# Pairing a minibinder with a Klebsiella oxidoreductase

An exposed β-strand flanked by hydrophobic helices poses a double problem: a partner must satisfy its backbone hydrogen bonds while fitting side chains against the greasy surfaces on either side. Such was the site on this Klebsiella SDR family NAD(P)-dependent oxidoreductase. All structures and binding outcomes here were computed, with no experiment behind them.

Target sequence: MKTFLSIGSGPGIGLDTAIRFAREGYRVILTSRNNVHLQEQVLALQSKRLPVEGRFADAANISSITTLIHDVETAT

Starting minibinder: MKKYKVTKKQLDKFVSIMLIIAEQLSDEKSKSEMKKQVLAFRAEVIEEYEDDDDDEFYFGGMLIQLPRPNGNKIAILDEVDDSILSN

Predicted starting complex, target first:
Amino acid sequence: MKTFLSIGSGPGIGLDTAIRFAREGYRVILTSRNNVHLQEQVLALQSKRLPVEGRFADAANISSITTLIHDVETAT
Amino acid sequence: MKKYKVTKKQLDKFVSIMLIIAEQLSDEKSKSEMKKQVLAFRAEVIEEYEDDDDDEFYFGGMLIQLPRPNGNKIAILDEVDDSILSN
Repeated sequence: MKTFLSIGSGPGIGLDTAIRFAREGYRVILTSRNNVHLQEQVLALQSKRLPVEGRFADAANISSITTLIHDVETAT
Repeated sequence: MKKYKVTKKQLDKFVSIMLIIAEQLSDEKSKSEMKKQVLAFRAEVIEEYEDDDDDEFYFGGMLIQLPRPNGNKIAILDEVDDSILSN
């Protein structure tokens, strides 16, 4: 299974790349420390029937990154 | 991908975050390969703007692609955001 992980997703920029990987058959994981923006981005891509999920992560927090990478690796 | 003007301190903060991410990978070959790509990226950015002032580097983020031993693939994108630019 192919996985695309986006860390530090700002509004608008990372979505184009995520859409391209999703259309190539990648499972897409978007992350953000802003749950409201994250949910908006996830719903936008899911409305396009793309295989996208969202996860909270804070790139400035090592514990958050450790948890995220463990979750991504166990799912692949 | 939008590129941002950053200082060398901001470039190195972004690089340190990418190296922390690489350290969390469980597969030692993937860890080593990601660290190699991150450091090569840093070197390329510095070399491209070598003649500029220390505070004039440009990049938007980094995309890492790693093959996994079991044939799975992982792609990791980290983009410059406010946490990098606000310093």

The binder's fourth strand paired with the target's Thr3, Leu5 and Ile7, while its first helix lay against the target's Ile62, Ile65, Thr66 and Ile69. Swaps always refer to binder residues.

## Ile17Trp/Leu77Ile

Relative to the starting design, Ile17Trp/Leu77Ile was predicted to bind worse. Trp17 covered the target's Ala59 and Ile65, but the binder's Ile21 lost target Ile69. Ile77 kept the strand pairing and exchanged target Thr17 for Ser6 and Ile13. The added contacts did not explain the decline.

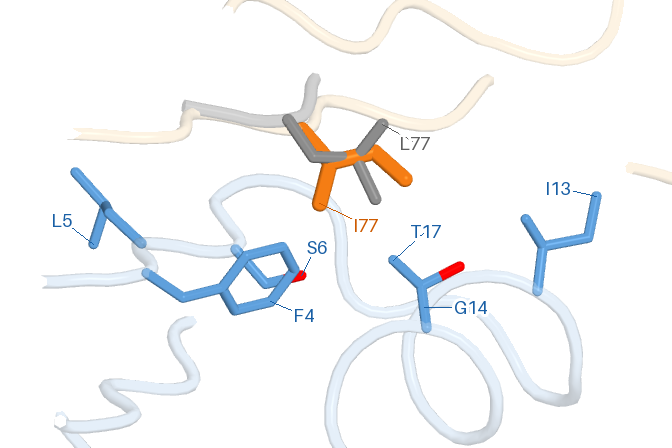
Leu77Ile near target Phe4, Ser6, Ile13 and Thr17, with the old side chain gray, the new one orange and target residues blue. Here and below, any dashes link polar atoms that lie close in one sampled model; the discussion ignores those that don't recur across predictions.

## Gln65Ile/Leu77Phe

Introduced into the starting design, Gln65Ile/Leu77Phe produced a predicted gain in binding. Gln65 had only grazed the target's Phe21, whereas isoleucine packed against it. Phe77 retained leucine's backbone bonds and its contacts with target Phe4 and Thr17, and added Ser6. Both plausibly buried more nonpolar surface, though their contributions could not be separated. This candidate became the running best.

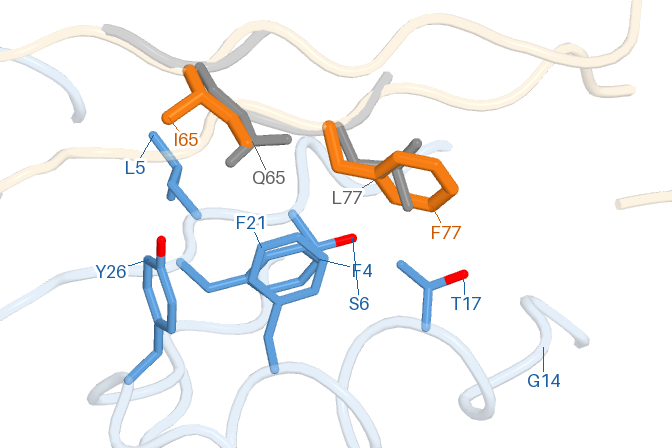
Leu77Phe and Gln65Ile with target Phe4, Ser6, Thr17 and Phe21.

## Leu63Ala/Glu79Tyr

Our calculations indicated that Leu63Ala/Glu79Tyr strongly disfavored complex formation. Shortening Leu63 removed its contact with target Phe21. Where Glu79 had rested on target Ile13, tyrosine also spread across the Gly8–Gly10 loop and hydrogen-bonded to its backbone. Either the lost packing or a bulky ring at that loop could have been costly.

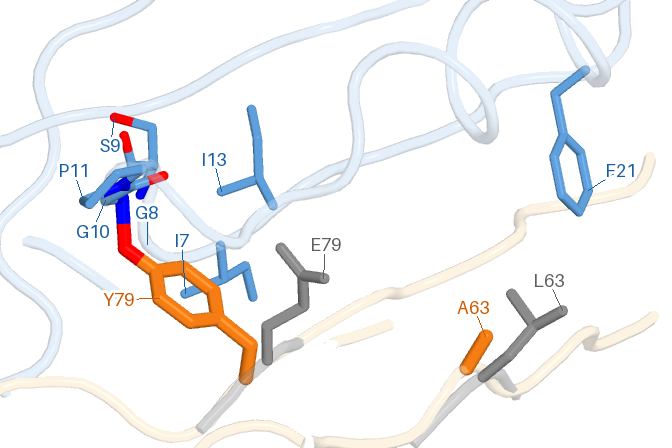
Glu79Tyr and Leu63Ala with the target's Gly8–Pro11 loop, Ile13 and Phe21.

## Gln24Phe/Asp78Val

Relative to the running best, Gln24Phe/Asp78Val was expected to bind about the same. Phe24 still covered target Thr66 and Ile69 but could not make glutamine's hydrogen bond to the threonine. Val78 touched target Ile7, as aspartate had. Greasier side chains brought no evident benefit and were not kept.

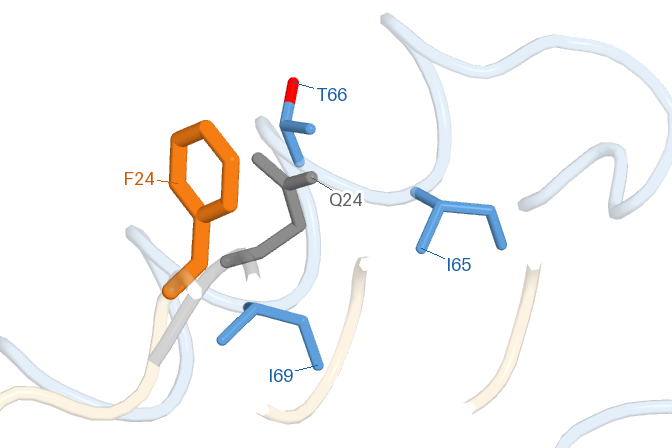
Gln24Phe beside target Ile65, Thr66 and Ile69.

## Ile20Val/Ser26Phe

Introduced into the running best, Ile20Val/Ser26Phe produced a large predicted loss in binding. The shorter Val20 no longer reached target Ile62. Ser26 had hydrogen-bonded to target Glu73 through both backbone and side chain, while phenylalanine found no lasting contact. The binder adopted a different pose, perhaps because both anchors had gone together.

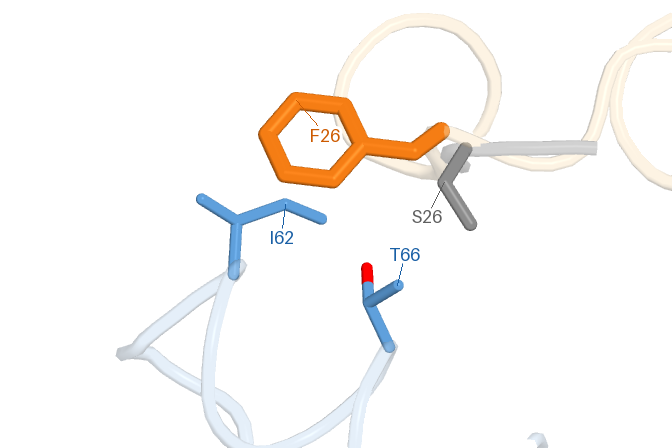
Ser26Phe with target Ile62 and Thr66, the old binder superimposed on the new pose.

## Arg68Gln/Ala75Tyr

By our calculations, Arg68Gln/Ala75Tyr strongly disfavored the complex. Neutral Gln68 gave up arginine's salt bridge to target Glu73. Tyr75 preserved alanine's strand pairing and packing against target Phe4 and Phe21, and reached Tyr26. However, the binder's Leu63 and Ile65 both lost target Phe21, suggesting that the new ring crowded its neighbors out.

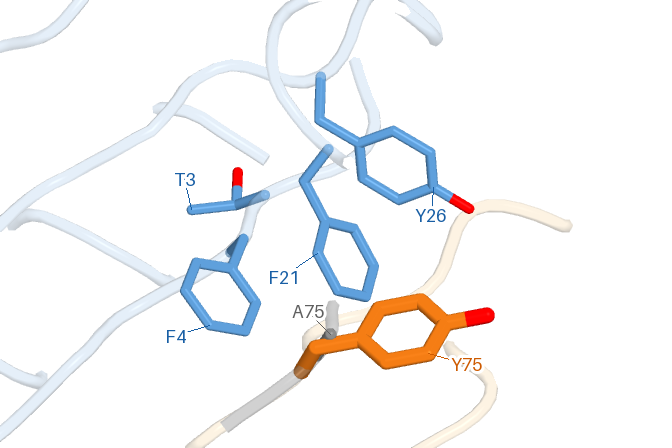
Ala75Tyr among target Phe4, Phe21 and Tyr26.

## Leu63Ala/Ile64Val

Compared with the running best, Leu63Ala/Ile64Val was predicted to bind better. Ala63 only brushed target Phe21, and position 64 had no persistent target contact before or after. The benefit may have been indirect: the binder's Arg68 and Asn72 gained hydrogen bonds to the backbone of target Thr76, and Arg68 also to that of Glu73. Since Ala63 was tolerated here, Tyr79 became the likelier cause of the earlier loss. Both swaps were carried forward.

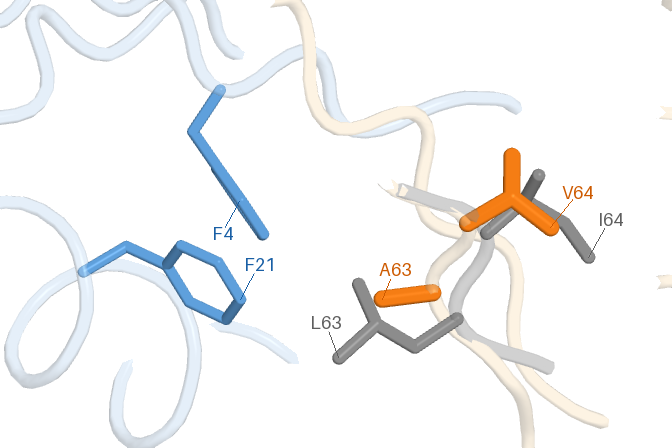
Leu63Ala and Ile64Val with target Phe4 and Phe21.

## Ile65Val/Ala75Met

Adding Ile65Val/Ala75Met produced a large loss in predicted binding. Ile65 by now barely met target Phe21 and Tyr26, and valine fell away altogether. Met75 stayed paired but lost alanine's contact with target Tyr26. The binder's Arg68, Asn72 and Lys73 each lost hydrogen bonding to the target backbone, as though the longer side chain had unseated that end of the sheet.

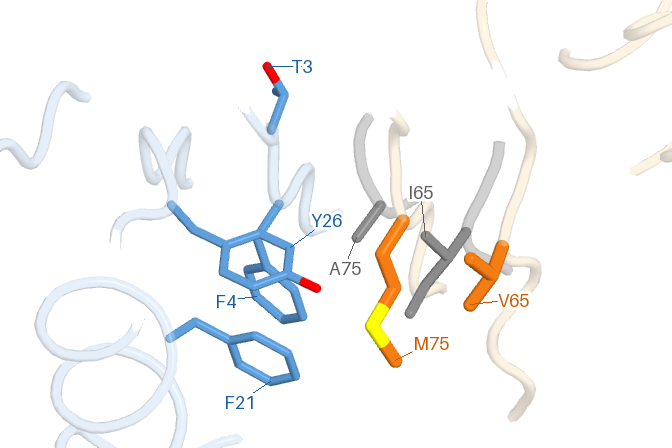
Ala75Met and Ile65Val with target Phe4, Phe21 and Tyr26.

## Leu25Arg/Glu79Leu

The calculations indicated that Leu25Arg/Glu79Leu heavily disfavored complex formation. Arg25 replaced a marginal contact with a salt bridge to target Glu73. Leu79, however, lost glutamate's packing on target Ser9 and its hydrogen bond to the Gly14 backbone, and scarcely touched Ile13. The pose shifted, costing the binder's helix contacts with target Ile7, Ile62 and Thr66, which the new charge pair apparently could not offset.

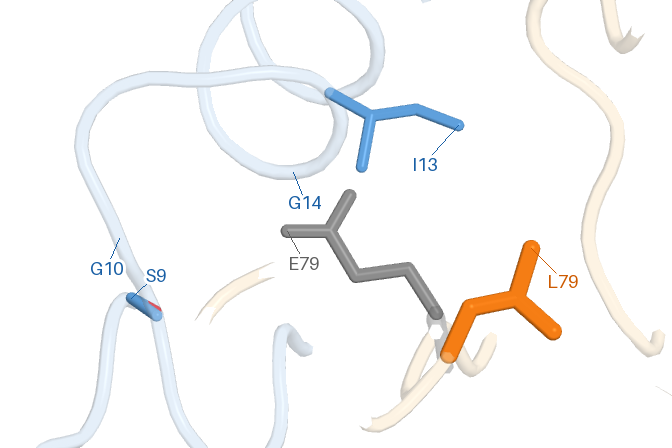
Glu79Leu beside target Ser9, Gly10, Ile13 and Gly14.

## Ile21Leu/Phe77Leu

Relative to the running best, Ile21Leu/Phe77Leu was expected to bind far worse. Ile21 had packed against target Ile7, and Phe77 against Phe4, Ser6 and Thr17, but the candidate could not be placed reliably. Leu77 had supported a pose in the starting design, which cast some suspicion on the altered branching at position 21.

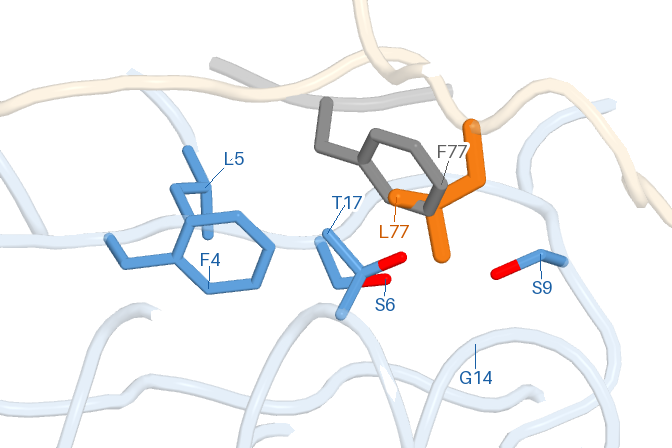
Phe77Leu near target Phe4, Ser6 and Thr17, the variant superimposed on the earlier design's pose.

## Arg68Leu/Ala75Thr

Introduced into the running best, Arg68Leu/Ala75Thr produced a steep predicted loss in binding. Leu68 touched target Thr76 but lacked arginine's hydrogen-bond donors. Thr75 kept the strand pairing and target Phe4 while losing Phe21 and Tyr26. A branched, polar side chain may have fitted poorly among these rings.

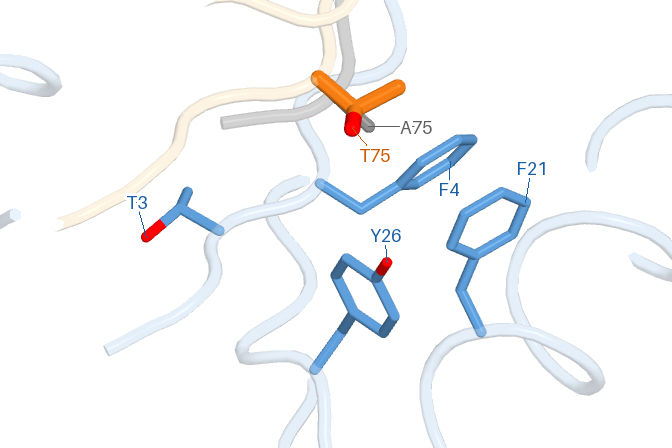
Ala75Thr with target Phe4, Phe21 and Tyr26.

## Gln24Tyr/Ala75Val

Our calculations indicated that Gln24Tyr/Ala75Val strongly disfavored association. Tyr24 lost the hydrogen bond to target Thr66 and exchanged Ile69 for Ile62. Val75 retained all of alanine's partners, yet the binder's Arg68 let go of target Thr76, and Phe77 of target Thr17. A ring at position 24 had been tolerated before, so even valine's modest bulk was suspect.

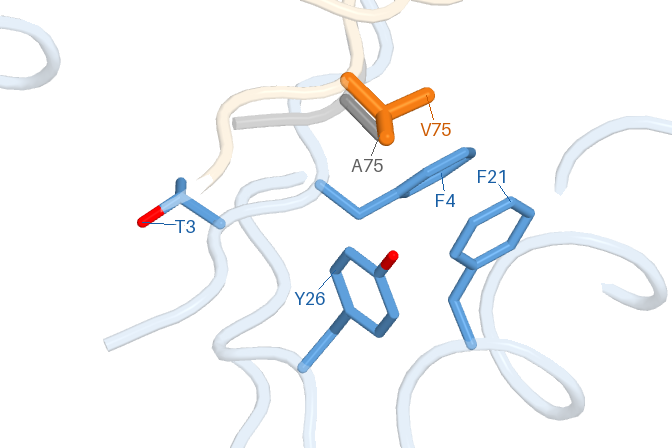
Ala75Val against target Phe4, Phe21 and Tyr26.

## Leu25Ile/Phe77Met

Against the running best, Leu25Ile/Phe77Met was predicted to bind worse. Position 25 remained at the fringe of target Ile69 and Glu73. Met77 held target Phe4 and Thr17 but lost Ser6, and the binder's Lys73 lost its backbone pairing with target Met1. A flexible chain may have filled this space less well than a flat ring.

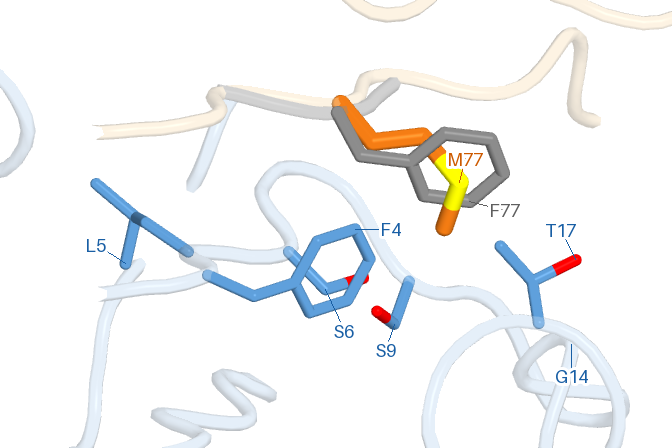
Phe77Met near target Phe4, Ser6 and Thr17.

## Asn72Phe/Asp81Glu

Introducing Asn72Phe/Asp81Glu produced a large computed loss in binding, and no dependable pose emerged. Asn72 had bridged the backbones of target Met1 and Thr76, which a phenyl ring cannot do. Asp81 had only skimmed target Gly8 and Ser9, making the lost amide the likelier cause.

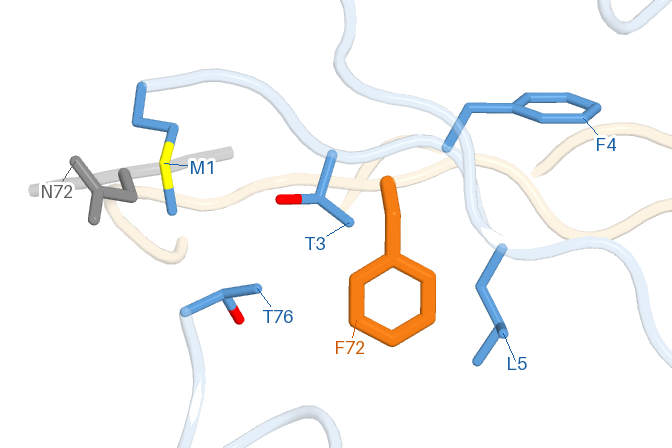
Asn72Phe near target Met1 and Thr76, the variant superimposed on the earlier design's pose.

## Lys73His/Asp78Leu

By calculation, Lys73His/Asp78Leu disfavored complex formation. His73 kept lysine's contacts with target Lys2 and Thr3 but lost the backbone bond to Met1. Leu78 packed against target Ile7, which aspartate had only brushed. That seemed poor compensation, as the binder's Arg68 and Asn70 also lost hydrogen bonds to the target backbone.

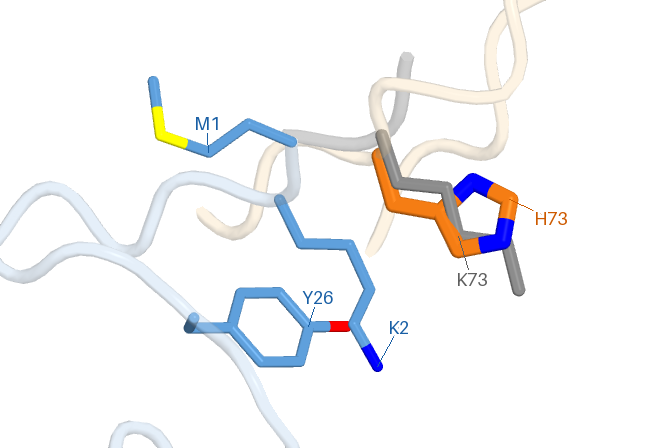
Lys73His with target Met1, Lys2 and Tyr26.

## Ala75Pro/Phe77His

Relative to the running best, Ala75Pro/Phe77His was predicted to bind far worse, with no trustworthy pose. Proline lacks the backbone NH that Ala75 could offer in pairing with target Thr3 and Leu5. Histidine put a polar ring where Phe77 had met target Phe4. Either could have undermined the shared sheet.

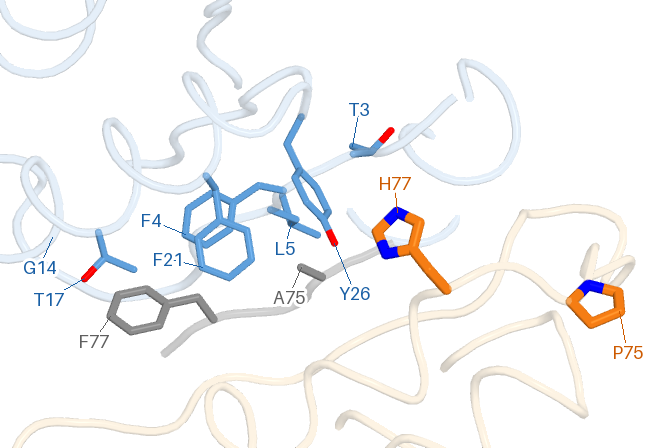
Phe77His and Ala75Pro with target Thr3, Phe4, Leu5 and Phe21, the variant superimposed on the earlier design's pose.

## The final design

The best design carried Leu63Ala/Ile64Val/Gln65Ile/Leu77Phe. It was predicted to bind far better than the start, through a confidently modelled interface.

Final sequence: MKKYKVTKKQLDKFVSIMLIIAEQLSDEKSKSEMKKQVLAFRAEVIEEYEDDDDDEFYFGGMAVILPRPNGNKIAIFDEVDDSILSN

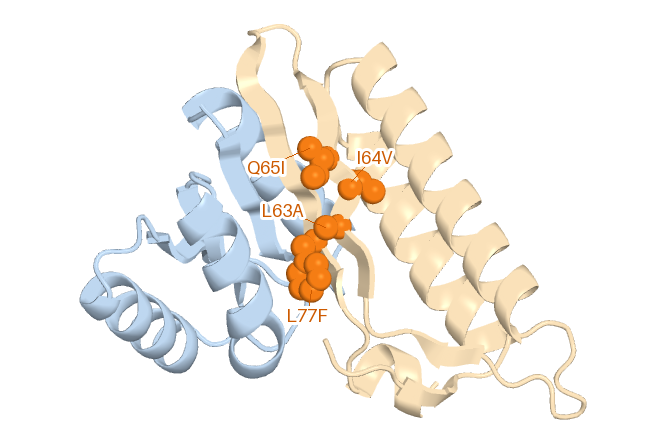
The final complex, with the target pale blue, the binder pale orange and side chains that differ from the start as orange spheres.

## What this target wants

The predictions favored an unbroken strand pairing through binder positions 73, 75 and 77. Position 75 appeared to need alanine's small size against target Phe4, Phe21 and Tyr26: every replacement accompanied a large loss, though none was tested alone. Position 77 did best with a nonpolar aromatic ring over target Phe4, Ser6 and Thr17.

Around that core, the models favored hydrogen-bonding side chains: Arg68, Asn70 and Asn72 toward target Thr76, Ser26 toward target Glu73, and Glu79 toward the backbone of target Gly14. On the binder's helix, they retained isoleucines at 20 and 21 against target Ile62 and Ile7, while position 24 accepted glutamine or phenylalanine. Small side chains at 63 and 64 and isoleucine at 65 suited the adjoining strand.

The predictions argued against bulk or proline at 75, and against trading the polar anchors at 26, 68, 72 and 79 for hydrophobic groups, even where those made new contacts.